The target is a phage P1-related protein from Bacillota, possibly a single domain of it: MQNNCWLPCLEQFNDYAGDWGKYEAVLYEIFKRDFIDTKPNFEDKQVNIRRQPMVNDKEEAFIHITHQDYNKDGERLPDMRRCERIRWVRSFIEKYNCDSSQCSDCDGVKVWEEDKQPKWGGNRIHLLLEEERFMVVIERKNTYFQLVTAFYFEQDHSLRKKIRHYKNSATVIR

The starting design is an 81-residue minibinder: QLTARYLKYLIEYELEQESSVNVVKNFLKRALSNPGVKFSKKTVKKIQKGIKTGKSVEELKELLKELLEELEEEDDDDDDD

The predicted pose of the binder on its target:
Amino acid sequence: MQNNCWLPCLEQFNDYAGDWGKYEAVLYEIFKRDFIDTKPNFEDKQVNIRRQPMVNDKEEAFIHITHQDYNKDGERLPDMRRCERIRWVRSFIEKYNCDSSQCSDCDGVKVWEEDKQPKWGGNRIHLLLEEERFMVVIERKNTYFQLVTAFYFEQDHSLRKKIRHYKNSATVIR
Amino acid sequence: QLTARYLKYLIEYELEQESSVNVVKNFLKRALSNPGVKFSKKTVKKIQKGIKTGKSVEELKELLKELLEELEEEDDDDDDD
């Protein structure tokens, strides 16, 4: 398993003595620091979050990067792989131009833009670190980008599908 | 306050982790005190005794499985379609 030099440490649930409420509160403080109190840039434009609607007193963007999709009962359960990687979301946006030639098995962050699909509000930039199975998605607006979500790919076929999208994309940034 | 499905997910996650005795004990205590789920008196007493006497992660994880089994029995009636 190769080691990526700029990746932040994981935020581990077990460091909070199994207390989900405390863990989620810490995740939210990190989210606020990274996207509300300060904001990253991509292509010299600010990356924002949508402040409304709120879900359980937190922005929906926070829920997207910490929870699974809605299940059939209308509930979003946590995604612990996303929760652990809460610090990675901002880092991917800021550090994707890292010099991967110094890493033995890392090809760097793959970055490409996909044209708007019917359910999207604009084109979407995907930032994928294949070796770590993690992807950040931001959406292009007229003068800024908006954080959409982040994924950890548990299943190989899902990761391979995204690699095919990258390879077939007409708008590869990196 | 956690729902039964939320607590079930966290128990399943914790069963897969390499956790210390203290982490598992604290998780068990929090699961029992969660107002969103009520376990039977028999289960509560069994888990509380196991928290006090348990000396290994394996023993304590068996208690997590007991909670999981009770959560699965309560979930089967209406929510699986």

The target site combines helical residues, including F13, N14, W20, M80 and E84, with loop residues such as A17 to D19, H67 and D73 to P78. The binder approaches it with its first two helices and neighbouring loops. Nothing here is measured in the laboratory: all structures and effects on binding come from computation. Each step makes replacements in the current lead, the best design so far.

## Step 1

Problem: How does E14Q/R30N affect the predicted favourability of binding?

Solution: It rises greatly, and this variant becomes the current lead. In the binder's first helix, E14 only grazes target F13 and N14, whereas Q14 hydrogen bonds to N14. In the second helix, N30 gives up the arginine's salt bridge to target D19 and hydrogen bond to the A17 backbone. The new amide pairing may outweigh those losses, but neither replacement is tested alone.

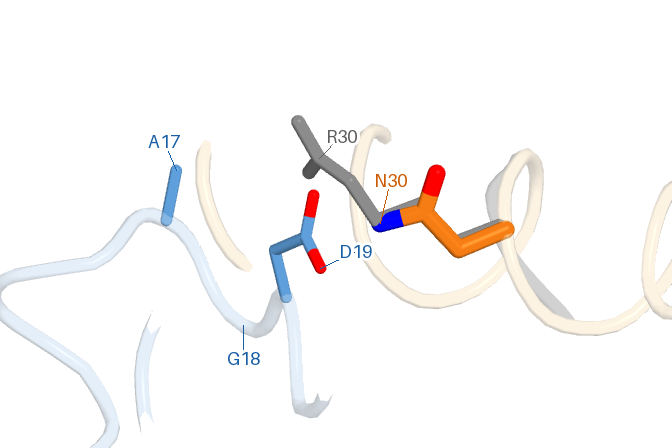
R30N beside target A17, G18 and D19, with the old side chain gray, the new one orange and target residues blue. In every panel, a dashed line is a polar contact in that particular model; the text counts only contacts that most of the models share.

## Step 2

Problem: Report the expected binding outcome of Y13R relative to the current lead.

Solution: Binding is likely much impaired. Y13, in the binder's first helix, rests against target F13 and M80 and hydrogen bonds to E84. With arginine, no reliable bound structure emerges. A charged group is probably a poor substitute for a ring on this nonpolar patch.

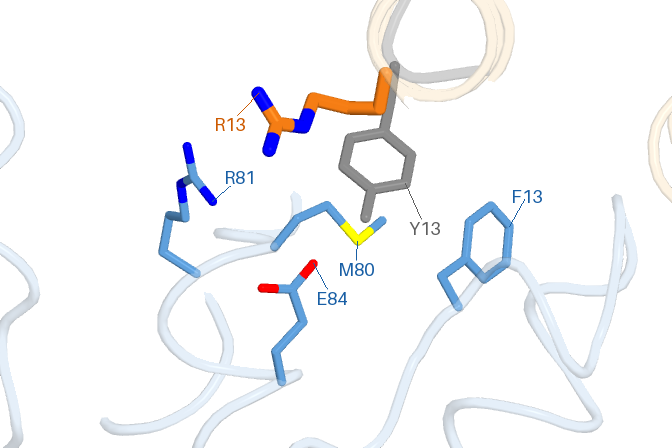
Y13R near target F13, M80, R81 and E84.

## Step 3

Problem: Is L2K predicted to make the binder stickier?

Solution: No, far less sticky. L2, in the binder's opening loop, lies against target W20, while lysine only brushes W20 and E24. The tryptophan seems to need a hydrophobic partner, and a nearby glutamate does not compensate.

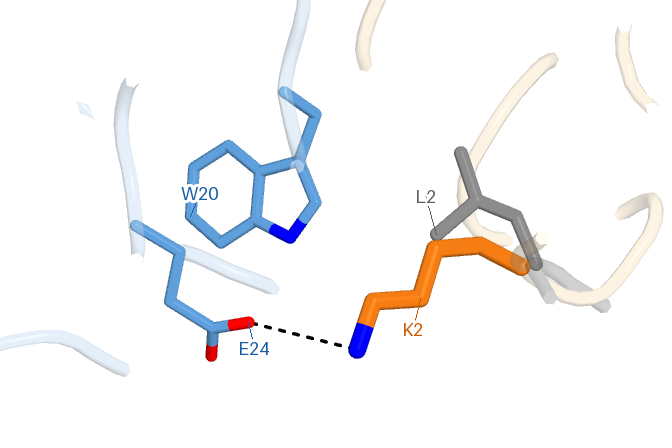
L2K beside target W20 and E24.

## Step 4

Problem: With Q14K, would the modelled binder hold the target more firmly?

Solution: No, much less firmly. Binder Q14 hydrogen bonds to target N14, and the lysine variant has no dependable placement. A neutral amide, which both donates and accepts hydrogen bonds, may suit this spot better than a charge.

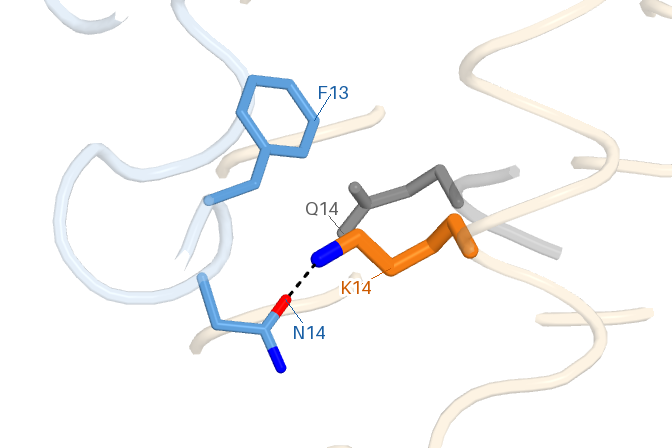
Q14K near target F13 and N14.

## Step 5

Problem: What does T3S do to the computed favourability of binding?

Solution: It goes up, and S3 is carried forward. Both side chains hydrogen bond from the binder's opening loop to target E75. Serine keeps the hydroxyl but loses threonine's packing against E75, so the contacts do not explain the gain.

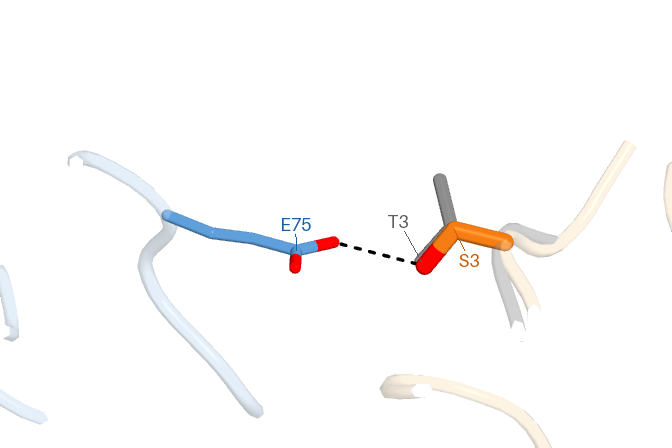
T3S beside target E75.

## Step 6

Problem: Give the expected binding outcome of V23L against the current lead.

Solution: Binding is likely far weaker. V23, in the binder's second helix, nestles against target N14 and A17. Leucine keeps only N14, and binder S19 loses its hydrogen bond to that residue. The longer side chain may be too bulky for this space.

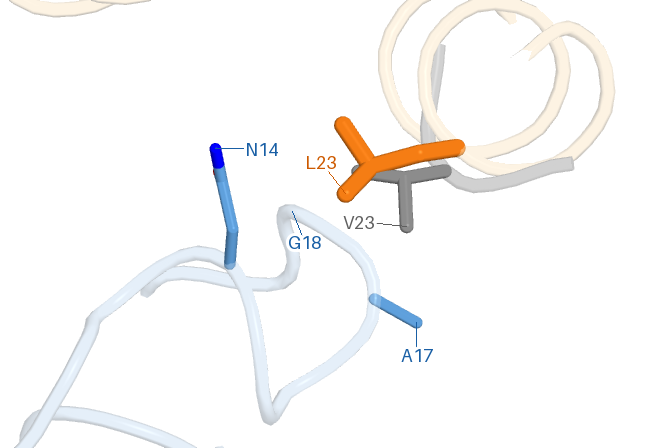
V23L near target N14, A17 and G18.

## Step 7

Problem: Does Y9V/Q17E make the binder stickier in the prediction?

Solution: Yes, stickier, and both replacements join the current lead. In the first helix, Y9 contacts target P78 and M80 and hydrogen bonds to their backbones; V9 instead makes nonpolar contact with L77 and P78. Binder L10 now reaches M80, while binder S19 loses its bond to target N14.

In the loop after that helix, Q17 hardly meets the target, but E17 forms a salt bridge with target R81, despite lying near the like-charged E84. Either the repacking or the charge pair could account for the gain.

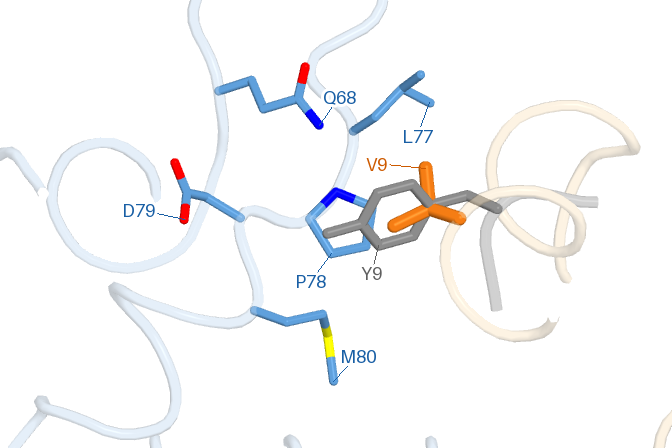
Y9V near target L77, P78 and M80.

## Step 8

Problem: Would S19A/N26S give a firmer predicted hold?

Solution: No, about as firm as before, so neither is kept. Binder loop residue A19 leans on target N14, which serine only skims. In the second helix, S26 preserves asparagine's hydrogen bond to the target A17 backbone and adds packing there. Binder E16 also pairs with target R81. Extra contacts evidently need not bring a benefit.

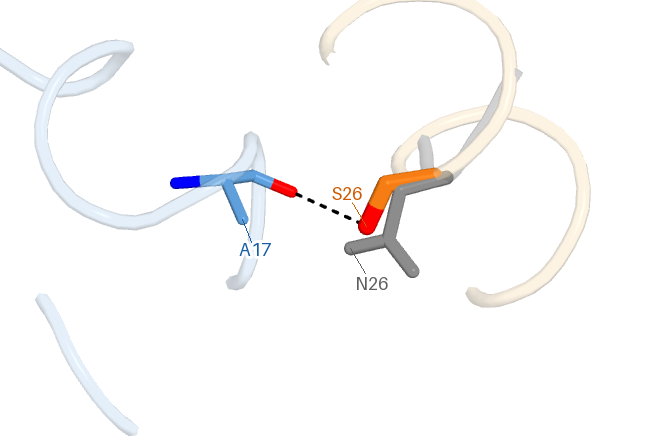
N26S beside target A17.

## Step 9

Problem: How does L2F/Y13R change the modelled favourability of binding?

Solution: It drops sharply. No trustworthy complex is found to replace the contacts of binder L2 with target W20 and binder Y13 with target F13, M80 and E84. Y13R is already very damaging alone in step 2, so this says little about phenylalanine at position 2.

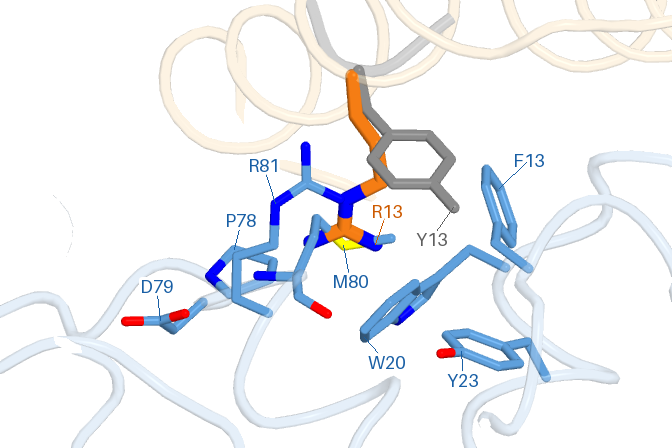
Y13R, with the variant laid onto the earlier design's pose, near target F13, M80 and R81.

## Step 10

Problem: State the expected effect of V24I on binding.

Solution: Binding is likely comparable, and V24 stays. Neither side chain at this second-helix position consistently touches the target, which probably explains the tolerance. Elsewhere, binder S19 bonds to target N14 and binder N26 gains packing on target A17, without a net benefit.

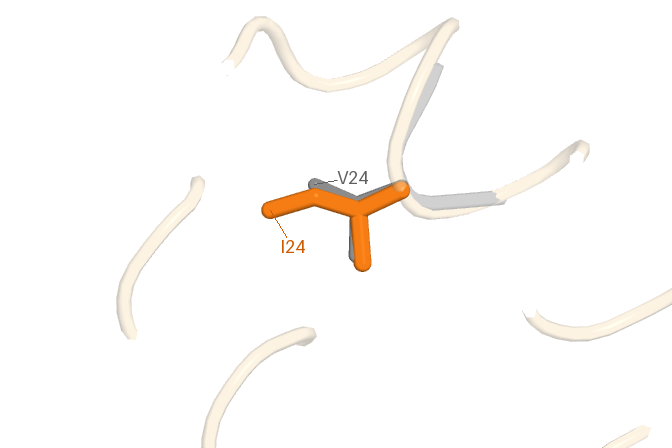
V24I, with no target residue close enough to be drawn.

## Step 11

Problem: Is the binder expected to be stickier with Y13M/Q14H?

Solution: No, less sticky. Binder M13 still lies against target F13 and M80 but cannot supply tyrosine's hydrogen bond to E84. Binder H14 keeps a bond to target N14 and adds a backbone bond and packing.

Contacts also shift elsewhere: binder L2 leaves target W20, binder L10 leaves M80, and binder E16 takes over the R81 salt bridge from E17. The lost hydroxyl and hydrophobic contacts may outweigh the additions, though the two replacements cannot be separated.

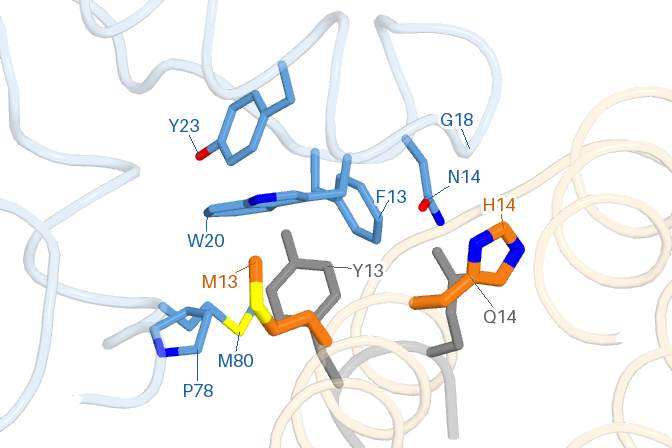
Y13M/Q14H near target F13, N14 and M80.

## Step 12

Problem: With V23D/N26M, would the computed grip be firmer?

Solution: No, about the same, and the current lead stands. Binder D23 touches target N14 but, unlike valine, not A17. Binder M26 rests on A17 without asparagine's backbone hydrogen bond, which binder N30 now supplies. Alongside step 6, this suggests that compactness matters more than hydrophobicity at position 23, although M26 could mask a cost.

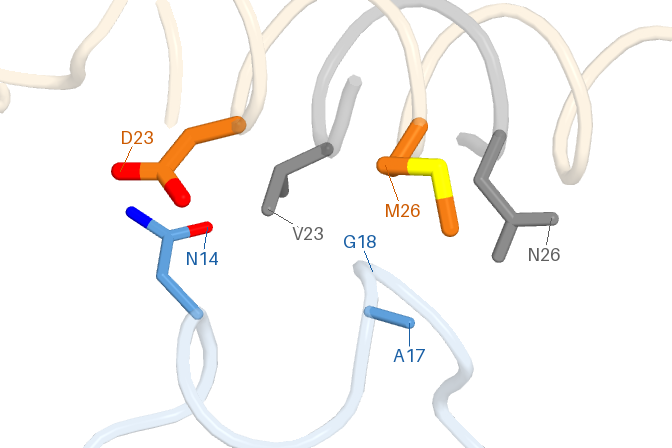
V23D/N26M near target N14, A17 and G18.

## Step 13

Problem: How is the predicted favourability of binding affected by D76A?

Solution: It is essentially unaffected, and the replacement is not kept. Position 76, in the binder's fourth helix, makes no lasting target contact as aspartate or alanine, so removing its charge presumably matters little.

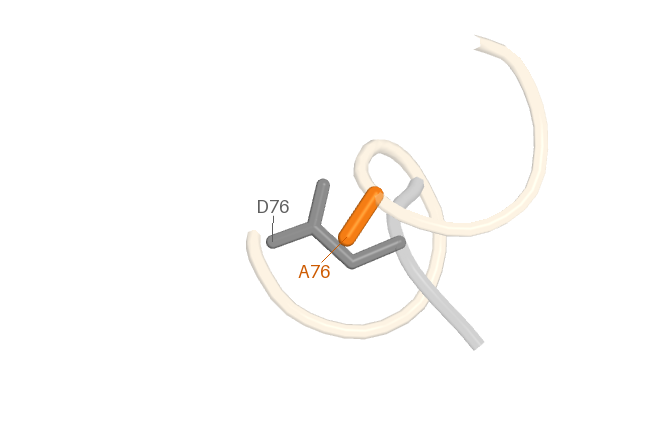
D76A, with no target residue near enough to show.

## Step 14

Problem: Report the expected binding outcome of Y6W/L10H.

Solution: Binding is likely severely impaired. In the binder's first helix, Y6 sits among target W20, H67, L77 and P78, hydrogen bonding to the first two, and L10 lies against W20 and M80. The variant yields no credible pose. Tryptophan may crowd the pocket, histidine may be too polar for its neighbours, or both.

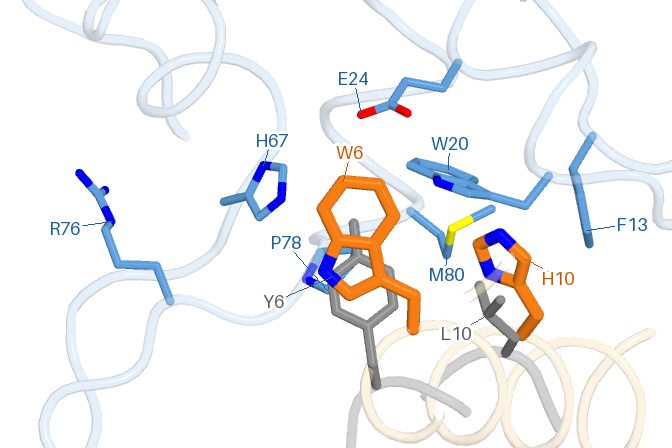
Y6W/L10H near target W20, H67, P78 and M80.

## Step 15

Problem: Does Y6K make the modelled binder stickier?

Solution: No, less sticky. Lysine still lies along target W20 and P78 but loses both of tyrosine's hydrogen bonds and its contacts with H67 and L77. Binder V9 also parts from P78. A flexible chain apparently cannot replace a hydroxyl-bearing ring here.

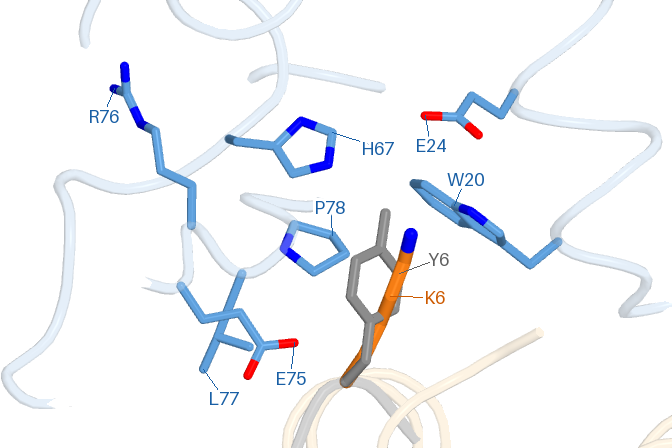
Y6K among target W20, H67, L77 and P78.

## Step 16

Problem: Would L2M/S3A be expected to hold the target more firmly?

Solution: No, far less firmly. Binder M2 settles against target E75 in place of leucine's partner W20, and A3 lacks the hydroxyl with which serine bonds to E75. Binder Y6 also loses its W20 hydrogen bond and H67 packing. Changing the opening loop may unseat the first helix, but neither replacement can be singled out.

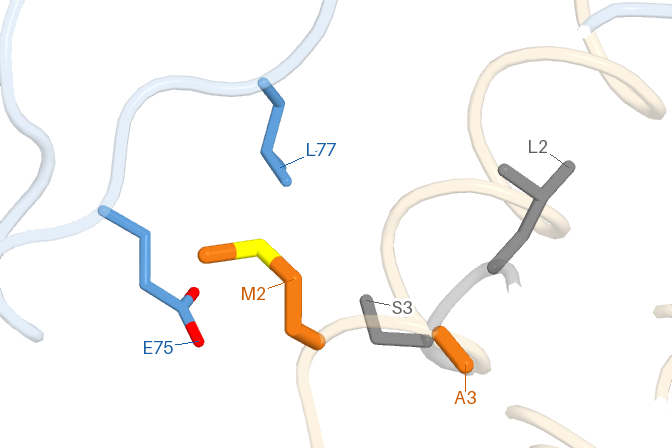
L2M/S3A near target E75 and L77, with the old binder laid onto the new pose.

## Step 17

Problem: What happens to the computed favourability of binding with S3N/N26Q?

Solution: It goes down. Binder N3 keeps serine's hydrogen bond to target E75. Binder Q26 trades the bond to the target A17 backbone for packing, and binder N30 picks up that bond. Binder Y6 again loses its W20 hydrogen bond and H67 packing. That disturbance is a plausible cause, so keeping a bond to E75 may not be enough.

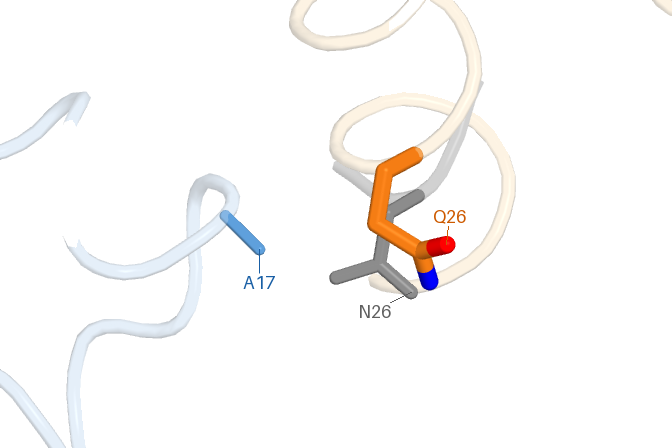
N26Q beside target A17.

## Step 18

Problem: Give the expected binding outcome of Y6F/L10V relative to the current lead.

Solution: Binding is likely much weaker. Binder F6 retains ring contacts with target W20, L77 and P78, but loses H67 and, lacking a hydroxyl, both hydrogen bonds. The shorter binder V10 touches target F13 instead of W20 and M80. Either loss could drive the decline.

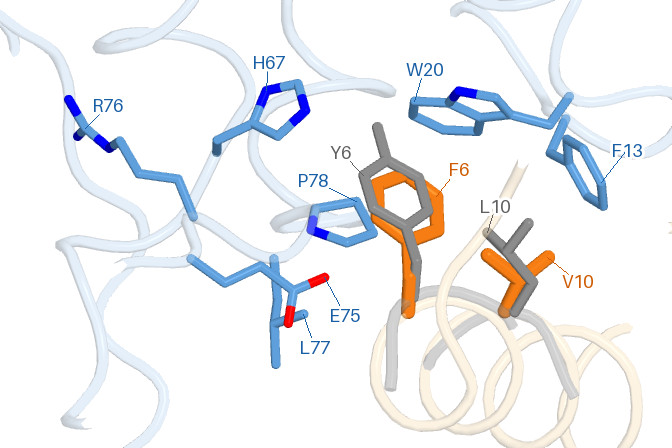
Y6F/L10V near target F13, W20, H67, L77 and P78.

## What the predictions favor

The best design comes from step 7 and carries T3S/Y9V/E14Q/Q17E/R30N. It is predicted to bind far better than the start, through a confidently modelled interface.

Its sequence is: QLSARYLKVLIEYQLEEESSVNVVKNFLKNALSNPGVKFSKKTVKKIQKGIKTGKSVEELKELLKELLEELEEEDDDDDDD

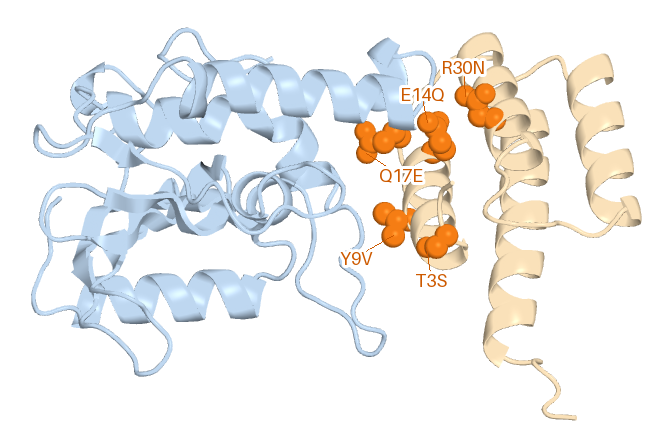
The whole final complex, with the target pale blue, the binder pale orange and side chains that differ from the start as orange spheres.

The predictions favor an interface carried by the binder's first helix and opening loop. Tyrosines at binder positions 6 and 13 combine ring packing with hydrogen bonds, the first to target W20 and H67, the second to E84. Leucines at 2 and 10 cover target W20, with L10 also reaching M80.

Around this core, they favor a small hydroxyl at binder position 3 for target E75, a neutral amide at 14 for target N14, and a compact residue at 23. Valine at 9 with glutamate at 17 is favored as a pair, facing target L77, P78 and R81. Binder R5, paired with target D73, and binder F27, against target F13 and G18, persist but are untested.

Binder positions 19, 24, 26 and 76 tolerate some change without predicted gain. The changes to avoid are positive charges at 2, 6, 13 or 14, added bulk at 23, and replacements that loosen the hydrogen bonds of binder Y6.